Editing a minibinder against a nuclear transport factor 2 family protein

The target is a nuclear transport factor 2 family protein from Sporichthya, and the binder is a helical minibinder of 92 residues. Every structure and binding effect described here is predicted by computation rather than measured.

Target sequence: MSEKVRADITEALHRYCRGIDRMDADLIRSVYHSDGYDDHGDVFRGSVEDYITWVLNVLAERFDSTMHTLTNITIEQDGGVAHVESYLIAYHVTKGGGSLKVFGARYVDRFEDRPGAGWRIAHRTLVSEWQTEQTGFVATPPGTAPAARDRTDPSYRRD

Starting design: MIEEELRKKARELLELLKEQGADKEEIEFAVEAMVRVISRAGKGEISPEDRGMIVFDAMQAGSSSPDYDPAKLRRVIRELLALADELARENR

The starting design meets the target mainly through its third helix. There, binder Glu49, Met53 and Phe56 lie along the target's surface from Thr53 to Phe63, while binder Val55 rests on target Asp42 and Val43. Binder Asp57 forms a salt bridge with target Arg62, and binder Gln60 and Ser63 hydrogen-bond to the target's strands. From the binder's second helix, Phe29 and Glu32 also reach target Arg62, and binder Glu26 sits near the like-charged target Glu133. Arg74 and Arg78, on the binder's fourth helix, pair with target Asp42.

Each design is built on the best one so far, called the template, and compared with it. All edits are to the binder.

Design 1. Glu25→Arg, Glu49→Asp and Ser63→Phe are made together, and in the modelled complex this variant binds more favorably than the template. Binder Glu25 only grazes target Lys95, whereas arginine hydrogen-bonds to target Thr94. The shorter acid at position 49 keeps target Thr53, adds target Trp54 and hydrogen-bonds to target Asn57. At position 63, a hydrogen bond to target Gln131 gives way to a ring lying across target Lys101, Gln131, Thr132 and Glu133. Binder Arg36 also gains a salt bridge with target Glu61. Any of the edits could be responsible, and all three enter the template.

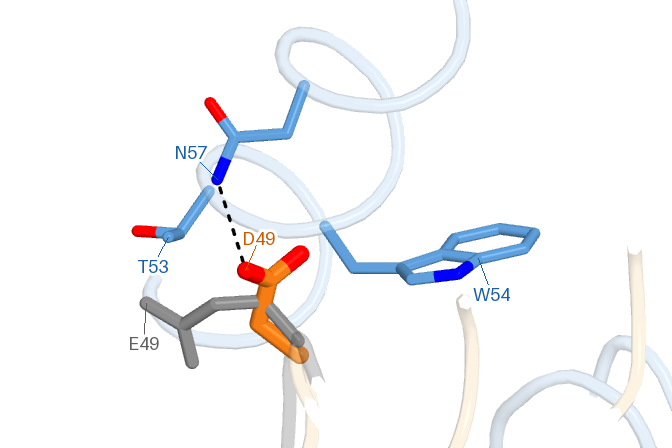
Glu49→Asp, with the old side chain in gray, the new one in orange, and target Thr53, Trp54 and Asn57 in blue. In every panel, a dashed line is a polar contact in that particular model; a bond that most other predictions lack is treated as absent in the text.

Design 2. For Met53→Gln, the direction of predicted binding is steeply downward. The methionine lies against target Asn57, Val58 and Arg62 in the middle of the interface, and with glutamine the binder cannot be placed reliably. There are no new contacts to interpret, but a polar amide is probably a poor substitute for a greasy side chain next to a valine. The template keeps Met53.

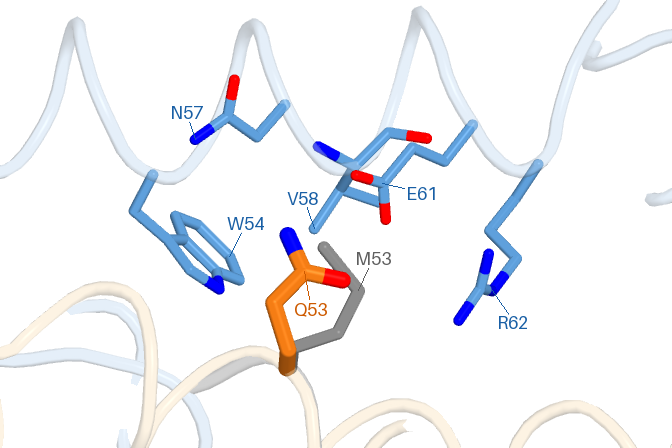
Met53→Gln beside target Trp54, Asn57, Val58, Glu61 and Arg62.

Design 3. The Phe56→Trp and Arg78→Asp substitutions reduce predicted affinity for the target. The larger ring keeps target Val58 and Phe63 and reaches target Phe103, but leaves target Val43 and Arg62. Reversing the charge at position 78 removes its salt bridge with target Asp42, and binder Glu32 ends up near another acid, target Glu61. Altered packing, poorer charge pairing or both may be the cause, and neither edit is kept.

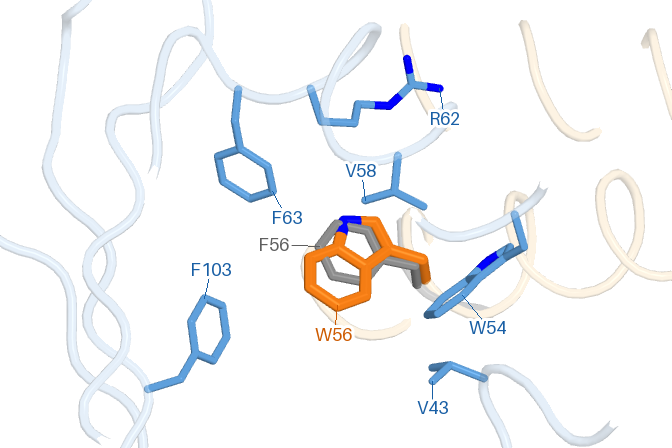
Phe56→Trp among target Val43, Trp54, Val58, Arg62, Phe63 and Phe103.

Design 4. Introduced into the template, Asp57→Asn is predicted to tighten binding greatly. The aspartate forms a salt bridge with target Arg62, while asparagine hydrogen-bonds to target Glu61 as well as Arg62. An amide can donate and accept hydrogen bonds, so it plausibly suits this adjacent acid and base better than a negative charge does. The surroundings adjust too: binder Glu32 releases target Arg62, binder Glu26 pairs with target Arg62 and Lys101, and binder Met53 reaches target Trp54. Asn57 joins the template.

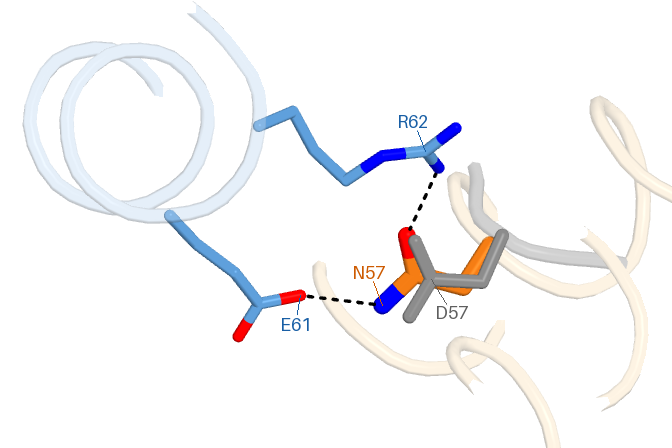
Asp57→Asn facing target Glu61 and Arg62.

Design 5. With Asp49→His and Phe63→His, computed affinity decreases sharply. Binder His49 retains the hydrogen bond to target Asn57 but leaves target Thr53, and binder His63 stays on target Gln131 and adds a hydrogen bond to it. Nearby, binder Pro48 comes off target Asp50, and binder Gly52 and Met53 lose target Trp54. This suggests that the start of the third helix is unsettled, though the two edits cannot be separated. The template is unchanged.

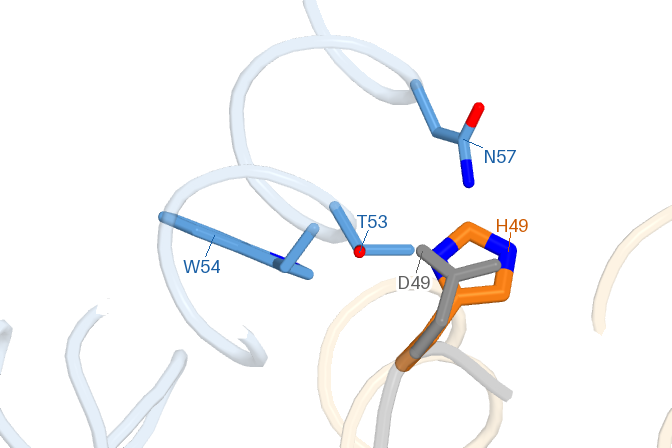
Asp49→His next to target Thr53, Trp54 and Asn57.

Design 6. Predicted affinity for the Glu26→Ile variant goes far down. The edit removes a negative charge near target Glu133, but that same charge forms salt bridges with target Arg62 and Lys101. No dependable arrangement of the complex emerges with isoleucine. The glutamate's attractions seem to outweigh its repulsion, and it stays.

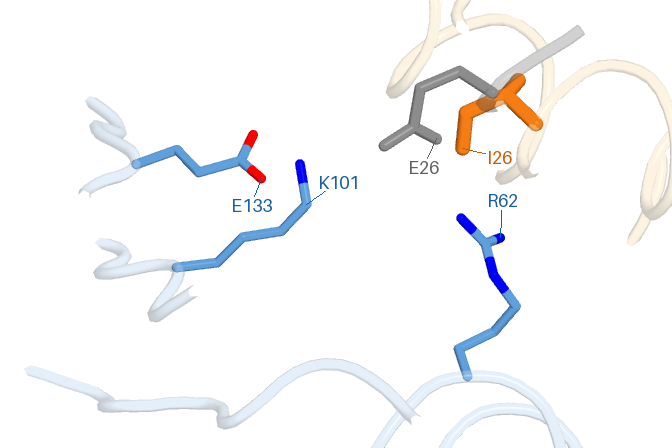
Glu26→Ile with target Arg62, Lys101 and Glu133.

Design 7. In the modelled complex, the Phe29→Trp variant binds much less favorably than the template. Phenylalanine leans on target Arg62, and tryptophan covers target Glu61 as well. However, binder Glu26 loses its salt bridges with target Arg62 and Lys101, and binder Phe56 parts from target Trp54. The bulkier ring appears to disturb more valuable contacts than it adds, and it is dropped.

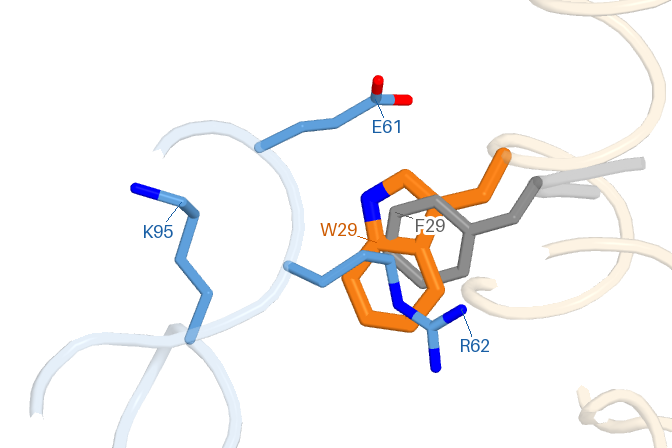
Phe29→Trp near target Glu61, Arg62 and Lys95.

Design 8. Asp49→Tyr sends predicted binding strongly downward. Tyrosine touches target Trp54 and Asn57 and hydrogen-bonds to target Glu61, giving up the contact with target Thr53 and the hydrogen bond to target Asn57. Binder Pro48, Gly52 and Met53 suffer the same losses as in design 5. Since this edit stands alone, it is better evidence that a ring at position 49 interferes with the seating of the helix. The template keeps its aspartate.

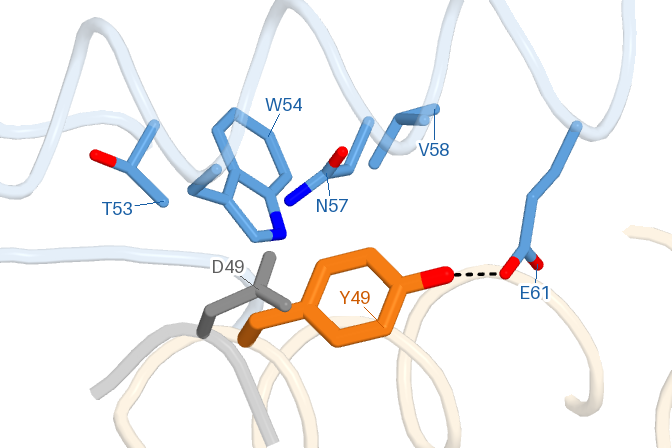
Asp49→Tyr alongside target Thr53, Trp54, Asn57, Val58 and Glu61.

Design 9. Together, Phe29→Trp and Arg36→Glu greatly reduce modelled affinity. The tryptophan remains on target Arg62, and the losses at binder Glu26 and Phe56 seen in design 7 recur. Glutamate at position 36 forfeits the salt bridge with target Glu61 and finds no lasting partner. Binder Phe63 spreads onto target Thr132 and Glu133 without rescuing the design. Because the tryptophan is damaging by itself, the cost of the charge reversal is unclear. Both edits are discarded.

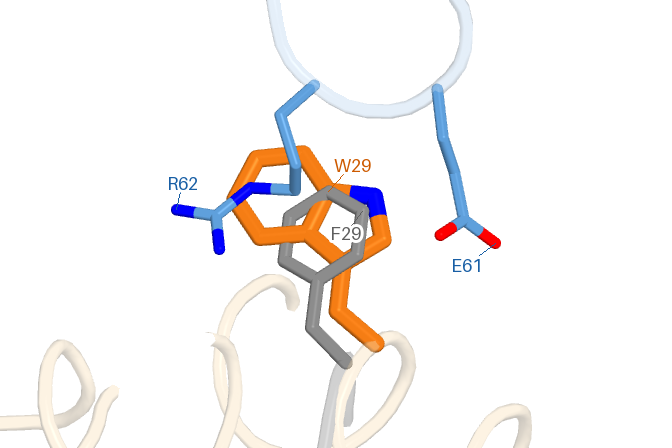
Phe29→Trp beside target Glu61 and Arg62.

Design 10. Built into the template, Met53→Phe and Arg74→Tyr are expected to loosen binding severely. The flexible methionine touches target Trp54, Asn57, Val58 and Glu61, whereas the rigid ring reaches only the last of these. Tyrosine rests on target Asp42 without a charge to offer, although binder Arg78 takes up a salt bridge there. Binder Asp49 loses target Thr53, and binder Gly52 and Phe56 lose target Trp54. A poorer fit along the third helix is a likely cause, and neither edit is carried forward.

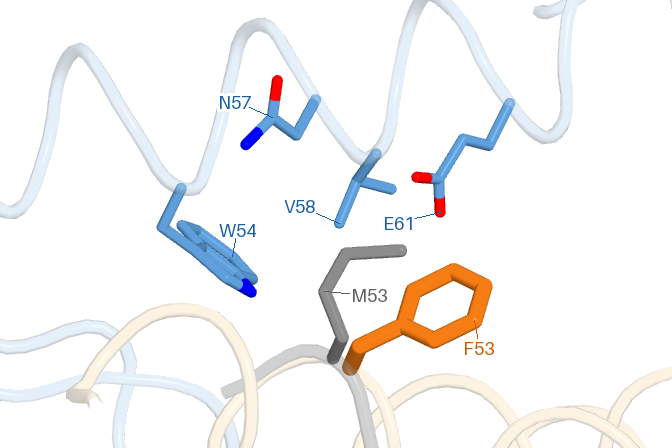
Met53→Phe with target Trp54, Asn57, Val58 and Glu61.

Design 11. With Pro48→Tyr and Val55→Glu, the binder's computed affinity decreases by a wide margin. In the template, the proline touches target Asp50 and the valine touches target Asp42 and Val43, but the variant's placement is too uncertain to read. Putting an acid beside target Asp42 could be unfavorable, as could replacing a compact proline with a large ring. The template stands.

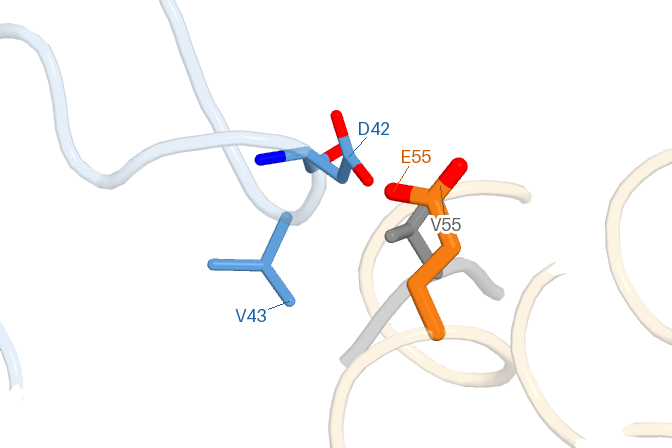
Val55→Glu next to target Asp42 and Val43.

Design 12. For Arg25→Gln with Asn57→Thr, predicted affinity goes down. Binder Arg25 has no persistent contact in this template, and glutamine finds the backbone of target Lys95. Threonine keeps the hydrogen bond to target Arg62 but lacks the one to target Glu61. Among other shifts, target Arg62 switches from binder Glu26 back to binder Glu32, and binder Met53 loses target Trp54 and Glu61. This looks like a partial reversal of design 4, though neither edit is tested alone. Both are left behind.

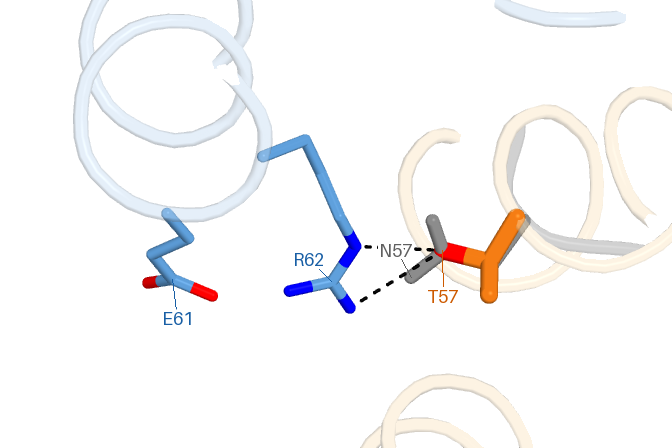
Asn57→Thr facing target Glu61 and Arg62.

Design 13. The variant carrying Arg36→Trp and Arg74→Ile is modelled to bind far less favorably than the template. These arginines pair with target Glu61 and Asp42, respectively, from the helices flanking the binder's third. Hydrophobic replacements cannot form such salt bridges, which may be why no trustworthy complex is obtained. Both arginines remain.

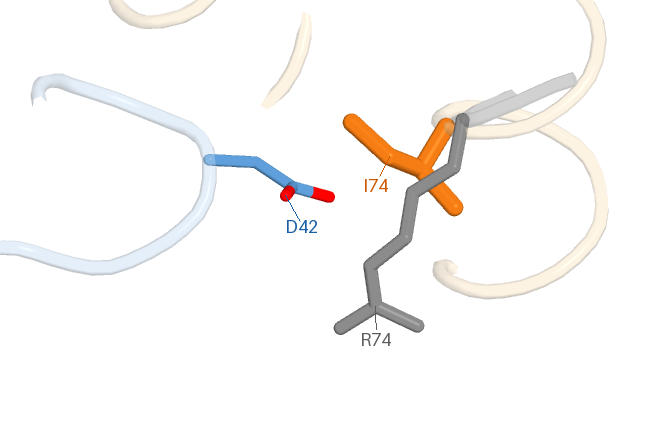
Arg74→Ile near target Asp42.

Design 14. With Phe29→Leu and Asp49→Leu, the predicted direction of binding is sharply downward. Binder Leu29 keeps target Arg62 and adds target Glu61. Binder Leu49 lies against target Thr53, Trp54 and Asn57 but cannot make the aspartate's hydrogen bond, and binder Phe56 slips off target Phe63. These modest changes only partly explain so large a drop, to which the missing ring and polar group may each contribute. Neither leucine is kept.

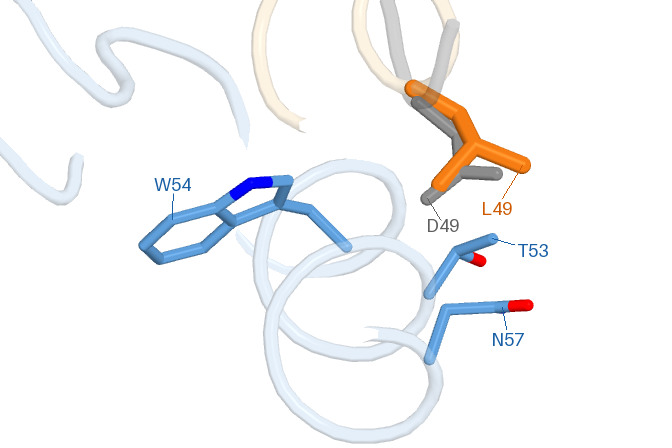
Asp49→Leu beside target Thr53, Trp54 and Asn57.

Design 15. The Pro48→Leu and Phe56→Trp substitutions reduce expected affinity. Leucine touches target Asp50, as proline does. Tryptophan keeps target Trp54, Val58 and Phe63 and adds target Val43 and Phe103, but leaves target Arg62, as it does in design 3. That shared loss may matter more than the added hydrophobic contact, although a second edit clouds both comparisons. The template is retained.

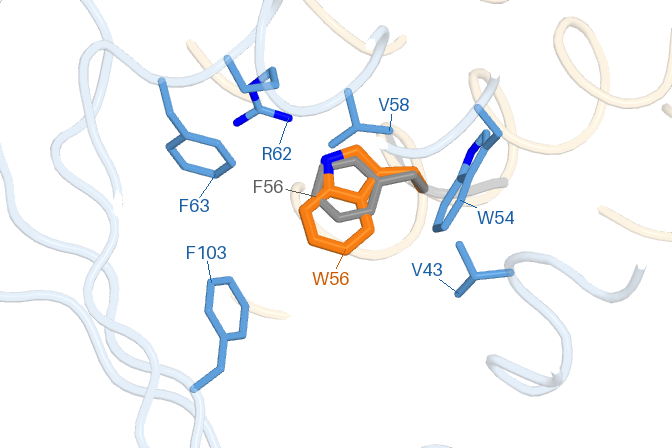
Phe56→Trp surrounded by target Val43, Trp54, Val58, Arg62, Phe63 and Phe103.

Design 16. Placed in the template, Phe29→Tyr and Asp49→Ser are predicted to tighten binding. Tyrosine keeps a single aromatic ring on target Arg62 and extends to target Glu61, leaving the salt bridges of binder Glu26 intact. Serine preserves the hydrogen bond to target Asn57 and nestles against target Thr53 and Trp54, although binder Met53 loses its contact with that tryptophan. Each edit seems to conserve the useful feature of its position. The credit cannot be divided, and both enter the template.

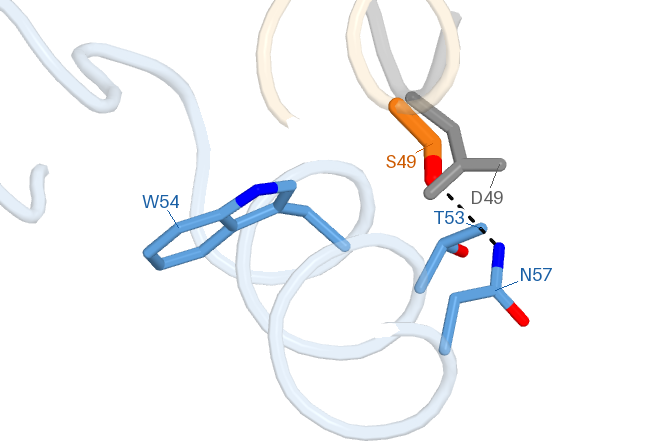
Asp49→Ser with target Thr53, Trp54 and Asn57.

Design 17. With Gly52→Met and Gln60→Tyr, modelled affinity decreases steeply. The glycine's backbone hydrogen bond to target Trp54 is replaced by side-chain contact with target Asp50, Thr53 and Trp54. Tyrosine maintains the glutamine's hydrogen bonds to target Lys101 and Gln131 and adds target Val43. Binder Met59, Tyr68 and Arg74 gain contacts with target Asp42, while binder Tyr29 leaves target Glu61. The contacts do not clearly explain the result, though added bulk may prevent the close approach that glycine allows. Neither edit is adopted.

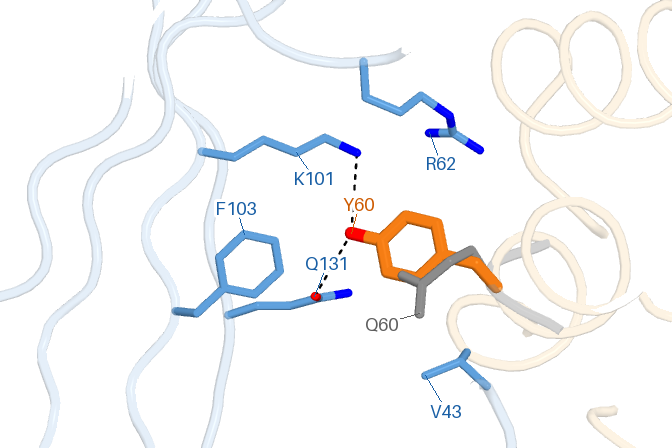
Gln60→Tyr, with the old binder laid onto the new pose, among target Val43, Arg62, Lys101, Phe103 and Gln131.

Design 18. For Tyr29→Leu with Arg36→Lys, predicted affinity goes down a long way. Where tyrosine covers target Glu61 and Arg62, leucine only brushes the arginine. Lysine preserves the salt bridge with target Glu61, but binder Met53 and Asn57 lose their hold on that residue. Read alongside design 14, this suggests that position 29 benefits from a flat ring, though leucine is never tried alone. The template stays as it is.

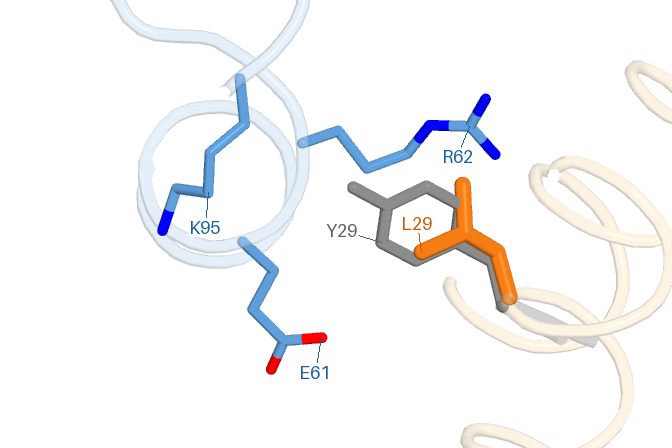
Tyr29→Leu near target Glu61, Arg62 and Lys95.

The best design overall is design 16, which differs from the start by Glu25→Arg, Phe29→Tyr, Glu49→Ser, Asp57→Asn and Ser63→Phe. Its interface is modelled with confidence, and it is predicted to bind far more favorably than the starting design.

Final design: MIEEELRKKARELLELLKEQGADKREIEYAVEAMVRVISRAGKGEISPSDRGMIVFNAMQAGFSSPDYDPAKLRRVIRELLALADELARENR

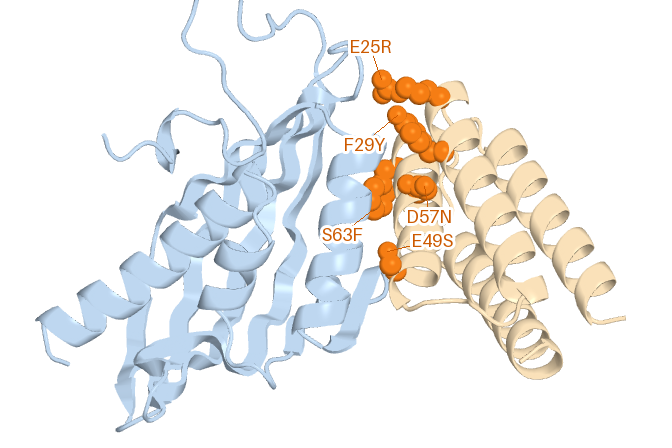
The whole final complex, with the target in pale blue, the binder in pale orange and the side chains that differ from the start as orange spheres.

The predictions favor a binder whose third helix sits close against the target around Trp54 and Val58. On the binder, that means a small hydrogen-bonding residue at 49, a flexible hydrophobic methionine at 53 and, on the evidence of paired edits, Pro48, Gly52, Val55 and Phe56. Binder Gln60 and Phe63 extend the interface onto the target's strands.

Around target Glu61 and Arg62, the predictions favor a neutral amide at binder position 57, the only gain traced to a single edit, with an acid at 26 and a single aromatic ring at 29. Binder Arg36 and Arg74 supply positive charges for target Glu61 and Asp42.

The choices most clearly disfavored in the binder are isoleucine at 26, tryptophan at 29, tyrosine at 49 and glutamine at 53. Leucine at 29 and tryptophan at 56 also fare poorly, though only in combination with other edits. On this surface, a larger side chain often makes new contacts while its neighbors lose theirs, so each edit is best judged across the whole interface.